The target was the chloroplastic ATP synthase epsilon chain from Pavlovaceae.

Target sequence: MILSVIIIAPDRTFWQTEAEEAILPTTTGQIGILTGHAPLLASLDIGVLRVKSNGKWFPLVVIEGFAEVSDNKLTVVVNAAEQGSSINFDEAKSDLEKIPQISDESKSPKEKLSAIKLVKKIRARALAAELSLAIK

Starting minibinder sequence: QSEENKKIMKRIIKRGIPQYIKIIRAEVEVDEETIKELLREMLSPFVDEETFEEIYDEAQEAVDAENQ

Predicted starting complex, target first:
């Protein structure tokens, strides 16, 4: 049996594929999804979603959303997604150097939340790019 | 299809928003009006304003019932 994966963003179906496994960046930790997984609804953190398709892992950056598992179908709904293979690793690594400035400047609760999300995105992009180079 | 995707997204979002509200409340010390605005911004790409209000009201009632 195979896992059917669909990743949906507001503007399009980002990716639809058959997979052996997926690893979800949930708000409570990483969760691995295989065929036969029980029904699940999880909140996704800003992080790296990994999908194993045709024996190869594909890392993707996802921006906030939800994942639903039912009947060997994984449906991912996210604000945005980006393939790790499309990210320039040197640029993503350089962006990590900006984190101290971002973290130190938040003043209001809303600005603090925005800073936290930006830091997570910068880290996720660097990780996804690194994983994409290592897997290839 | 685009309309099929909108139905799928709406269904899943309706199920997930109550937990997301609890996460925001735990991570950030903000008033309820600010939480609503953060959710509006998050959901605006997915749903129109009428649907957002429906989702928010249902989720807020569910979360408030858990808190007594």
């Amino acid at each position: 049996m195979i896992l059917s994966v669909i990743i949906i963003a507001p503007d399009r179906t980002f990716w639809q594929t058959e997979a052996e496994e997926a690893i979800l960046p949930t708000t409570t930790g990483q969760i691995g999804i295989l065929t036969g997984h029980a029904p699940l609804l999880a909140s996704l953190d800003i992080g790296v979603l990994r999908v194993k398709s045709n024996g190869k892992w594909f890392p993707l950056v996802v921006i906030e959303g939800f994942a639903e598992v039912s009947d060997n179908k994984l449906t991912v709904v996210v604000n945005a997604a980006e393939q790790g293979s499309s990210i320039n690793f040197d640029e993503a690594k350089s962006d990590l150097e900006k984190i101290p400035q971002i973290s130190d400047e938040s003043k209001s609760p809303k600005e603090k939340l925005s800073a936290i999300k930006l830091v997570k995105k910068i880290r996720a992009r660097a990780l996804a790019a690194e994983l994409s180079l290592a897997i290839k | 299809q685009s309309e099929e995707n909108k139905k799928i997204m709406k269904r899943i979002i309706k199920r997930g928003i109550p937990q997301y509200i609890k996460i925001i409340r735990a991570e950030v010390e903000v008033d309820e009006e600010t939480i609503k605005e953060l959710l509006r911004e998050m959901l605006s790409p997915f749903v129109d304003e009428e649907t957002f209000e429906e989702i928010y009201d249902e989720a807020q009632e569910a979360v408030d019932a858990e808190n007594q």

All structures and binding outcomes here were predicted, and none were measured.

The first mutant made two changes to the starting binder, which served as the baseline: isoleucine in place of Val30 and tyrosine in place of Phe46. The predicted outcome for binding was a decline. In the binder's loop, Ile30 kept valine's contact with the target's Pro109. On the second helix, Phe46 had rested against the target's Pro10, Val77, Val78 and Asn79. Tyrosine added hydrogen bonds to the last two but lost Val77, perhaps a poor trade, since polar groups must shed water to pair.

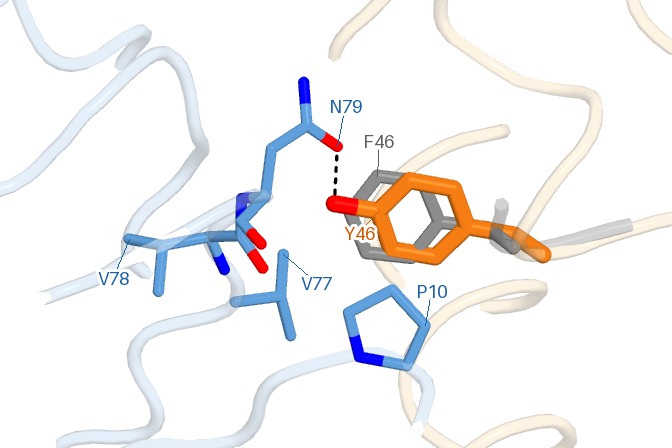
Tyrosine in place of Phe46 with target Pro10, Val77, Val78 and Asn79; the old side chain is gray, the new one orange and the target's residues blue. These views use one predicted model apiece and draw its polar contacts as dashes; the description keeps to bonds found in a majority of the models.

Phenylalanine in place of Arg15, glutamate in place of Tyr20 and serine in place of Glu29 likely made a much looser binder than the baseline. Phe15 gave up arginine's salt bridge to the target's Glu68 and only grazed its Leu41. Tyr20 had touched the target's Phe66 and hydrogen-bonded to its Glu64, whereas glutamate bonded to Ser43 instead. Ser29 lost only a marginal contact, making the two first-helix changes the likelier causes.

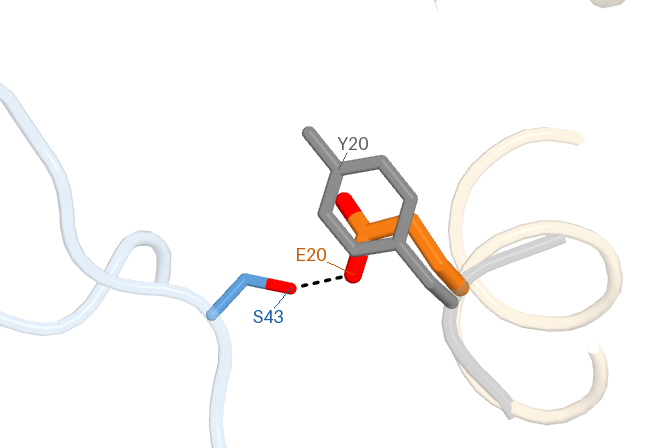
Glutamate in place of Tyr20 with target Ser43, the old binder laid onto the new pose.

Carrying leucine in place of Asn5, lysine in place of Glu41 and arginine in place of Phe46, the binder was predicted to be severely impaired in binding. It could not be placed reliably on the target, so only the old contacts offered clues. Asn5 had hydrogen-bonded to the target's Thr13, Glu41 had paired with its Lys110, and Phe46 had covered a largely nonpolar patch. The new side chains plausibly suited none of these roles.

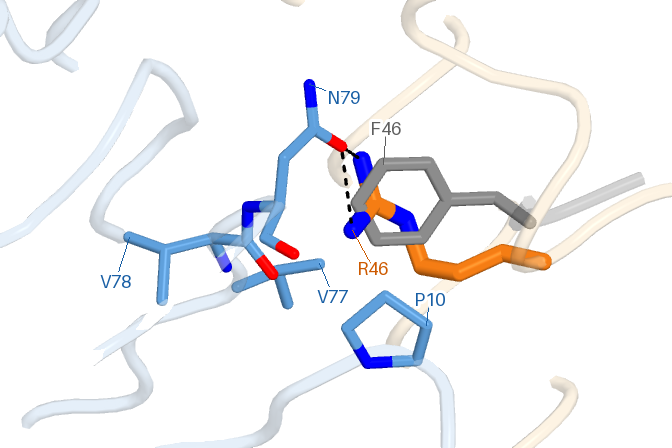
Arginine in place of Phe46 with target Pro10, Val77, Val78 and Asn79.

With lysine in place of Met9, arginine in place of Ile23 and alanine in place of Val30, the modelled association seemed to deteriorate. Lys9 kept methionine's contacts with the target's Ile8 and Val77 and bonded to its Pro10 backbone, but brought charge into greasy surroundings. Arg23 formed a salt bridge with the target's Glu64 while approaching the like charge of its Lys120. Either cost might have outweighed the gains; Ala30 still touched the target's Pro109.

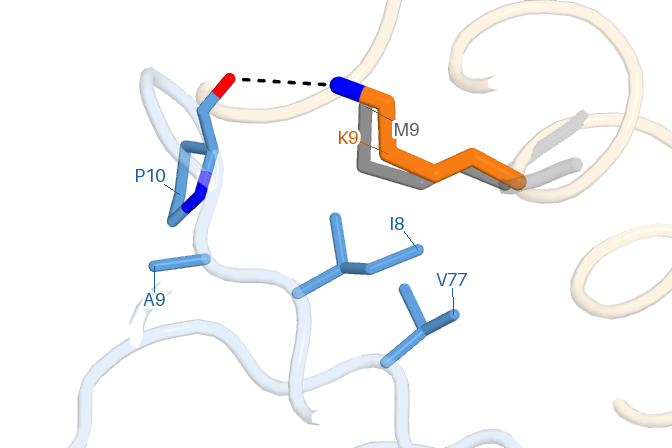
Lysine in place of Met9 with target Ile8, Ala9, Pro10 and Val77.

Our model suggested that tyrosine in place of Ile8, phenylalanine in place of Val30 and threonine in place of Met42 greatly hindered recognition. Tyr8 left the target's own Ile8 for its Glu68 and Thr75, and Phe30 additionally reached the target's Leu113. On the second helix, the short Thr42 kept methionine's contact with target Glu64 but lost Phe66. New contacts apparently failed to replace the nonpolar ones surrendered.

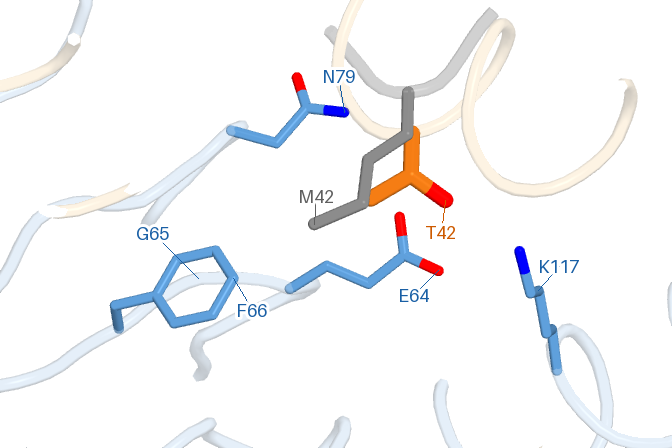
Threonine in place of Met42 with target Glu64, Gly65, Phe66, Asn79 and Lys117.

The mutant with leucine in place of Ile12, methionine in place of Gln19 and proline in place of Ile23 was predicted to perform far worse than the baseline. Ile12 had nestled among the target's Phe66, Glu68, Thr75 and Val77; leucine, branched differently, lost Phe66 and Thr75. Met19 found the target's Leu41 and Ala42, but Pro23 nearly lost its Thr27. Lacking a backbone NH, proline may also have disturbed the first helix.

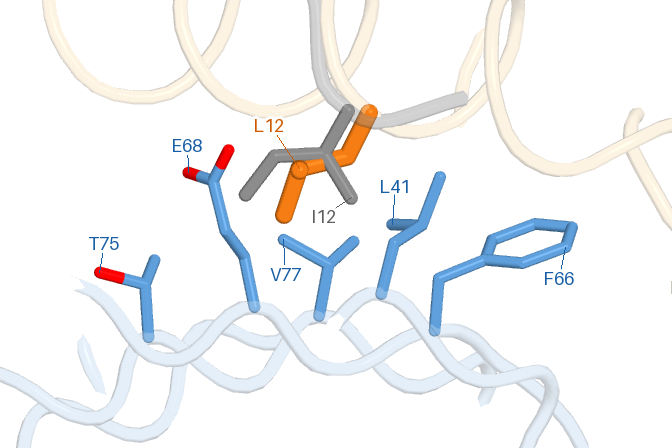
Leucine in place of Ile12 with target Leu41, Phe66, Glu68, Thr75 and Val77.

The next mutant had alanine in place of Tyr20 and leucine in place of Ile24. The predicted outcome for binding was an improvement, and both changes entered the baseline. Ala20 gave up the hydrogen bond to the target's Glu64 but still touched its Phe66, while position 24 had no lasting target contact before or after. The contacts did not explain the gain, though alanine may have eased crowding, and both new residues favor helices.

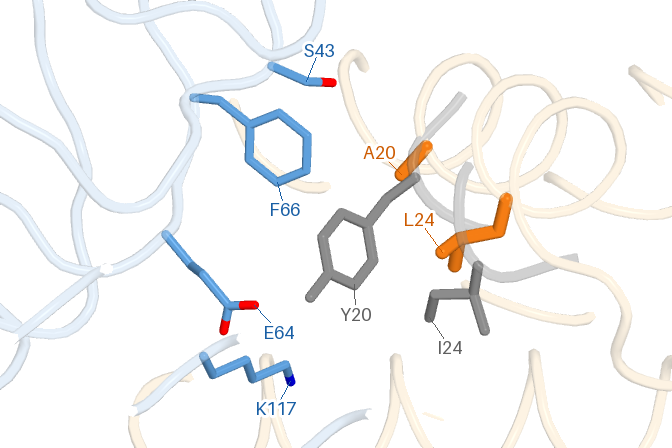
Alanine in place of Tyr20 and leucine in place of Ile24 with target Ser43, Glu64, Phe66 and Lys117.

Threonine in place of Ile13, alanine in place of Ile17 and leucine in place of Phe46 likely made the binder tighter, and this mutant became the baseline. Thr13 stayed against the target's Phe66, Ala17 drew back from it, and Leu46 moved onto it from the patch around the target's Pro10. The binder's Ile12 also regained contact with Phe66, while its Met42 lost it. Smaller side chains may have fitted better around this ring, though no single change could be credited.

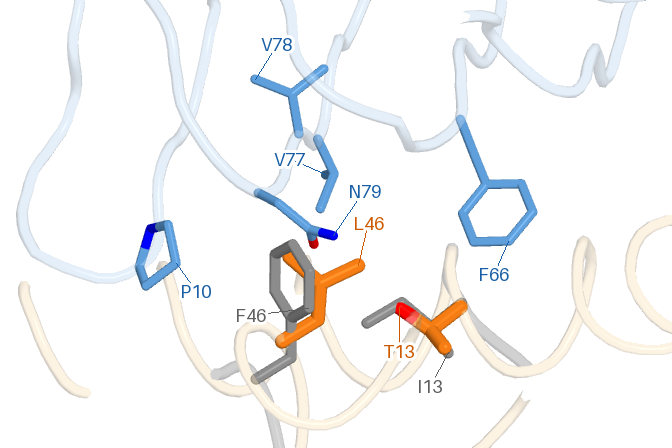
Leucine in place of Phe46 and threonine in place of Ile13 with target Pro10, Phe66, Val77, Val78 and Asn79.

Carrying tyrosine in place of Ala20 and aspartate in place of Glu37, the binder was impaired in predicted binding. Tyr20 restored the hydrogen bond to the target's Glu64, and Asp37 made a new salt bridge with its Lys110. These gains did not explain the decline, which was nevertheless consistent with position 20 preferring a small residue.

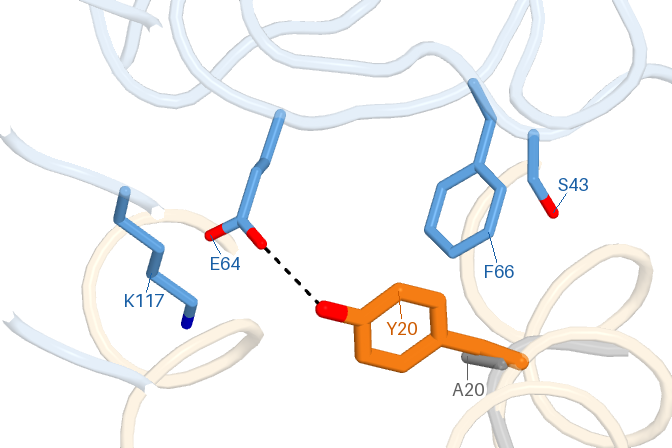
Tyrosine in place of Ala20 with target Ser43, Glu64, Phe66 and Lys117.

With glutamine in place of Ile12 and lysine in place of Arg15, the modelled association seemed to deteriorate sharply. Lys15 preserved arginine's contact with the target's Leu41 and its salt bridge to Glu68. Gln12 lost the target's Phe66 and put a polar amide beside its Val77, making it the likelier cause.

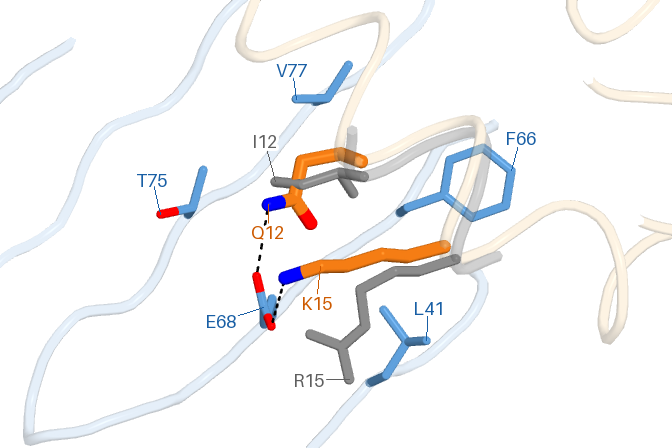
Glutamine in place of Ile12 and lysine in place of Arg15 with target Leu41, Phe66, Glu68, Thr75 and Val77.

Our model suggested that isoleucine in place of Ala20, isoleucine in place of Val28 and tyrosine in place of Leu38 hindered recognition. Ile20 still met the target's Phe66, and position 28 remained at the fringe. Tyr38 kept leucine's contacts with the target's Lys110 and Leu113 and added hydrogen bonds to its backbone. Little was visibly lost, so added bulk at 20 or 38 was only a possible explanation.

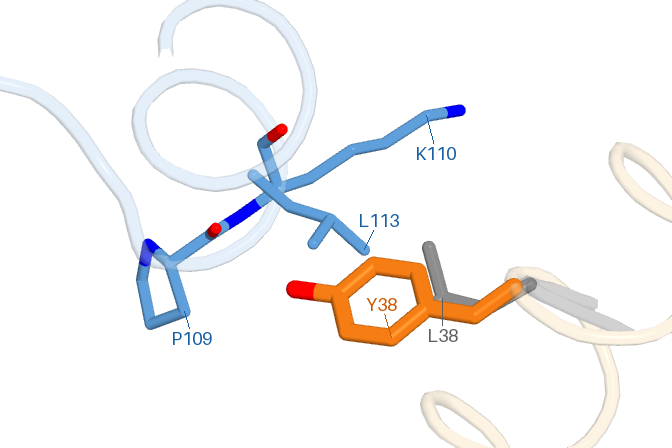
Tyrosine in place of Leu38 with target Pro109, Lys110 and Leu113.

The mutant with asparagine in place of Ile12 and leucine in place of Pro45 was expected to perform far worse than the baseline. Asn12 lost the target's Glu68 and Thr75, leaving a polar group against its Phe66 and Val77. Leu45 touched the target's Pro10 rather than Asn79, and the neighboring binder residue Leu46 slipped off Phe66. Both changes plausibly spoiled the fit around that ring.

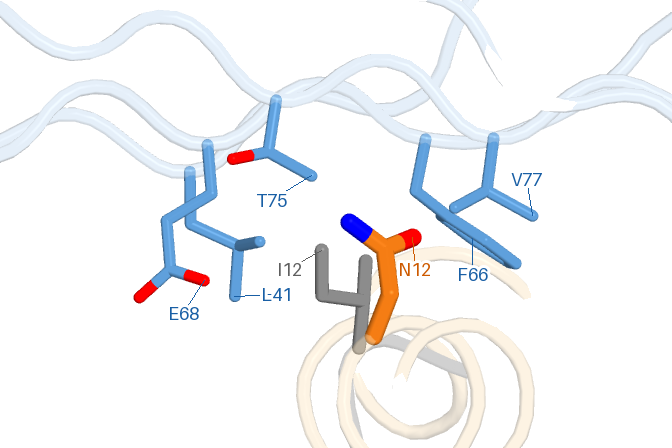
Asparagine in place of Ile12 with target Leu41, Phe66, Glu68, Thr75 and Val77.

Another mutant combined tyrosine in place of Ala20, phenylalanine in place of Val28 and aspartate in place of Glu41. The predicted outcome for binding was a decline. Tyr20 again bonded to the target's Glu64, Phe28 reached its Leu113, and Asp41 kept the salt bridge to its Lys110. The contacts gave no clear reason, but bulk at position 20 had again accompanied a loss.

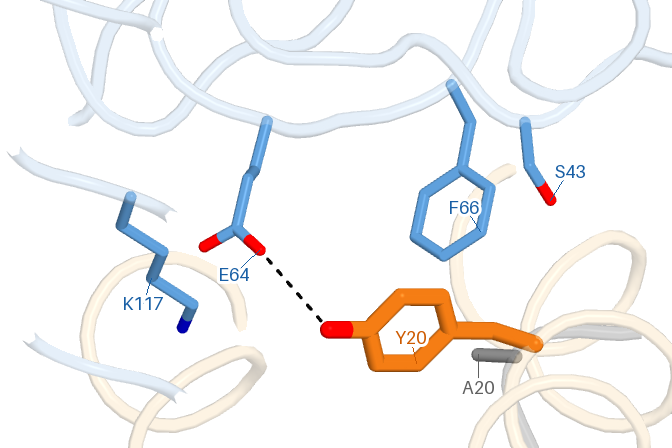
Tyrosine in place of Ala20 with target Ser43, Glu64, Phe66 and Lys117.

Serine in place of Val28 and methionine in place of Leu43 likely made the binder looser. Ser28 lost valine's faint contact with the target's Pro109, and Met43 only brushed the target's Phe66, where leucine had sat firmly. The binder's Ile23, Val30 and Leu38 each lost a contact too, suggesting a wider loosening that a new salt bridge from its Glu41 to target Lys117 did not offset.

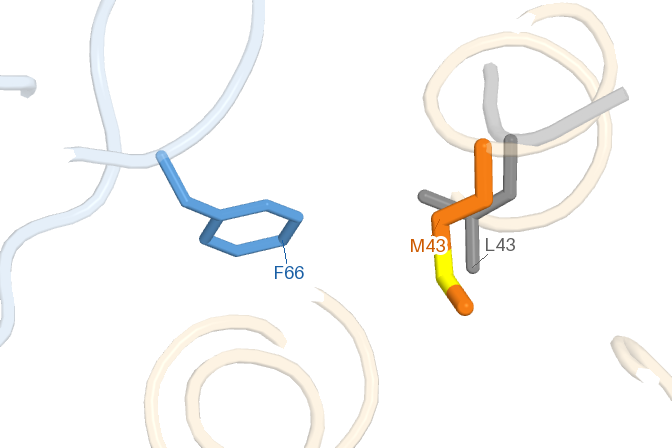
Methionine in place of Leu43 with target Phe66.

Carrying phenylalanine in place of Val28, aspartate in place of Glu37 and isoleucine in place of Met42, the binder was essentially unchanged in predicted binding, and the baseline stayed. Phe28 lay against the target's Pro109 and Leu113, while Asp37 made no lasting contact. Ile42 reproduced methionine's contact with target Glu64 and its backbone hydrogen bond to Asn79. The changes appeared to be tolerated together, without net benefit.

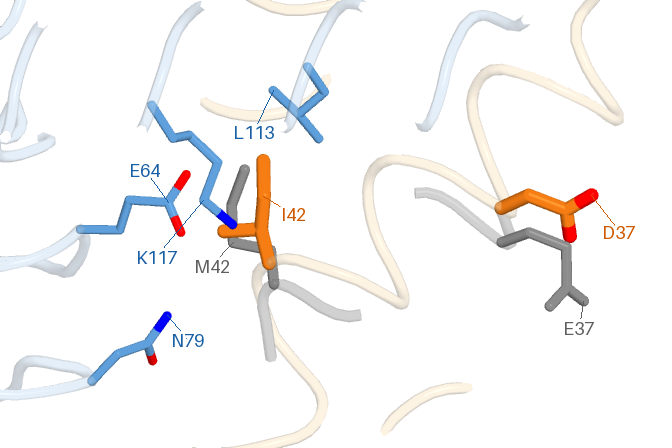
Isoleucine in place of Met42 and aspartate in place of Glu37 with target Glu64, Asn79, Leu113 and Lys117.

With tyrosine in place of Ala20, aspartate in place of Glu37 and isoleucine in place of Met42, the modelled association seemed to deteriorate. Asp37 and Ile42 behaved as in the previous mutant, while Tyr20 touched the target's Ser43 and Phe66 and bonded to its Leu44 backbone. The comparison pointed toward tyrosine, although Phe28 was also absent this time.

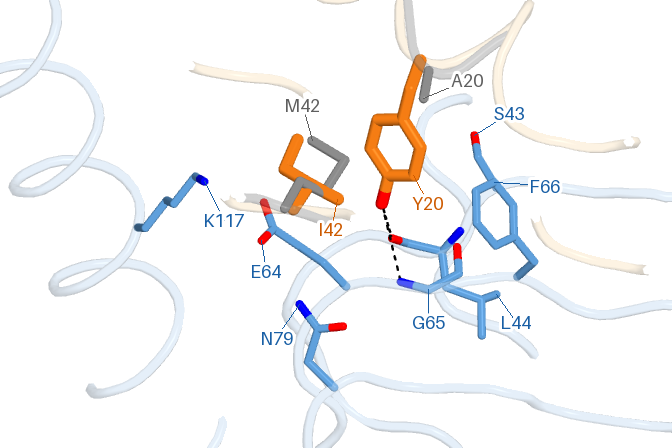
Tyrosine in place of Ala20 and isoleucine in place of Met42 with target Ser43, Leu44, Glu64, Gly65, Phe66, Asn79 and Lys117.

Our model suggested that valine in place of Ala17, glutamate in place of Ala20 and leucine in place of Pro45 greatly hindered recognition. Val17, like alanine, only skimmed the target's Phe66, and Glu20 left that ring for its Ser43. Leu45 again exchanged target Asn79 for Pro10, while the binder's Leu46 lost Phe66 and its Glu41 lost the salt bridge to target Lys110. Poorer coverage of Phe66 probably contributed.

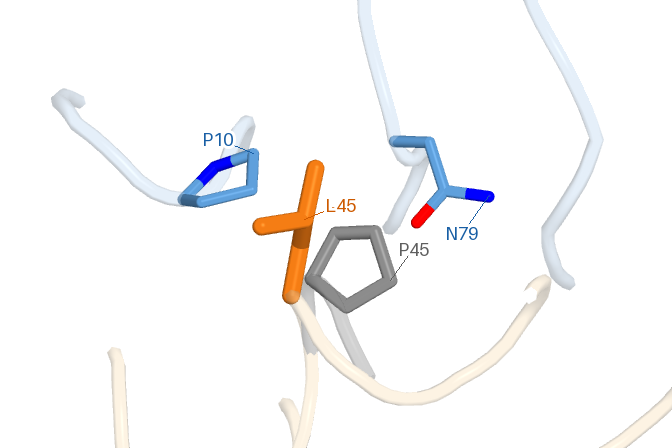
Leucine in place of Pro45 with target Pro10 and Asn79.

The best design therefore carried Thr13, Ala17, Ala20, Leu24 and Leu46. It had a confidently modelled interface and was predicted to bind far better than the starting design.

Final sequence: QSEENKKIMKRITKRGAPQAIKILRAEVEVDEETIKELLREMLSPLVDEETFEEIYDEAQEAVDAENQ

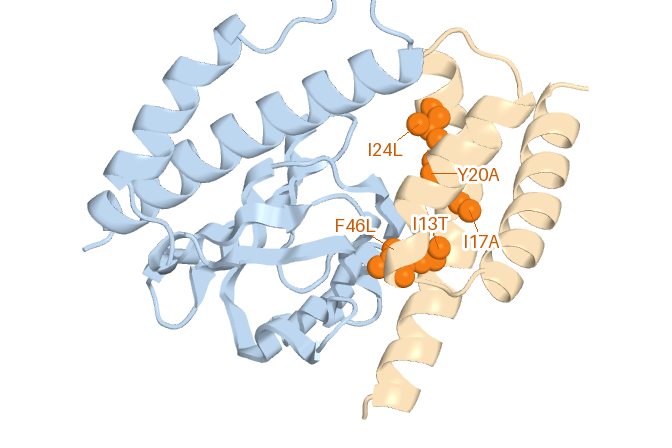
The final complex, with the target pale blue, the binder pale orange and side chains that differ from the start as orange spheres.

Overall, the predictions favored small to medium, uncharged side chains around the target's Phe66, supplied by the binder's Ile12, Thr13, Ala20, Leu43 and Leu46. They also favored keeping the binder's nonpolar Ile8 and Met9 against the target's Ile8, Arg11 and Arg15 paired with the target's Glu68, and Leu38 and an acidic residue at 41 beside the target's Lys110.

Although no change was tested alone, the predictions argued against replacing the binder's Ile12, even with leucine, against bulk or negative charge at position 20, and against leucine in place of Pro45. Extra hydrogen bonds and salt bridges repeatedly brought no predicted benefit; the target appeared to favor a close, mostly nonpolar fit.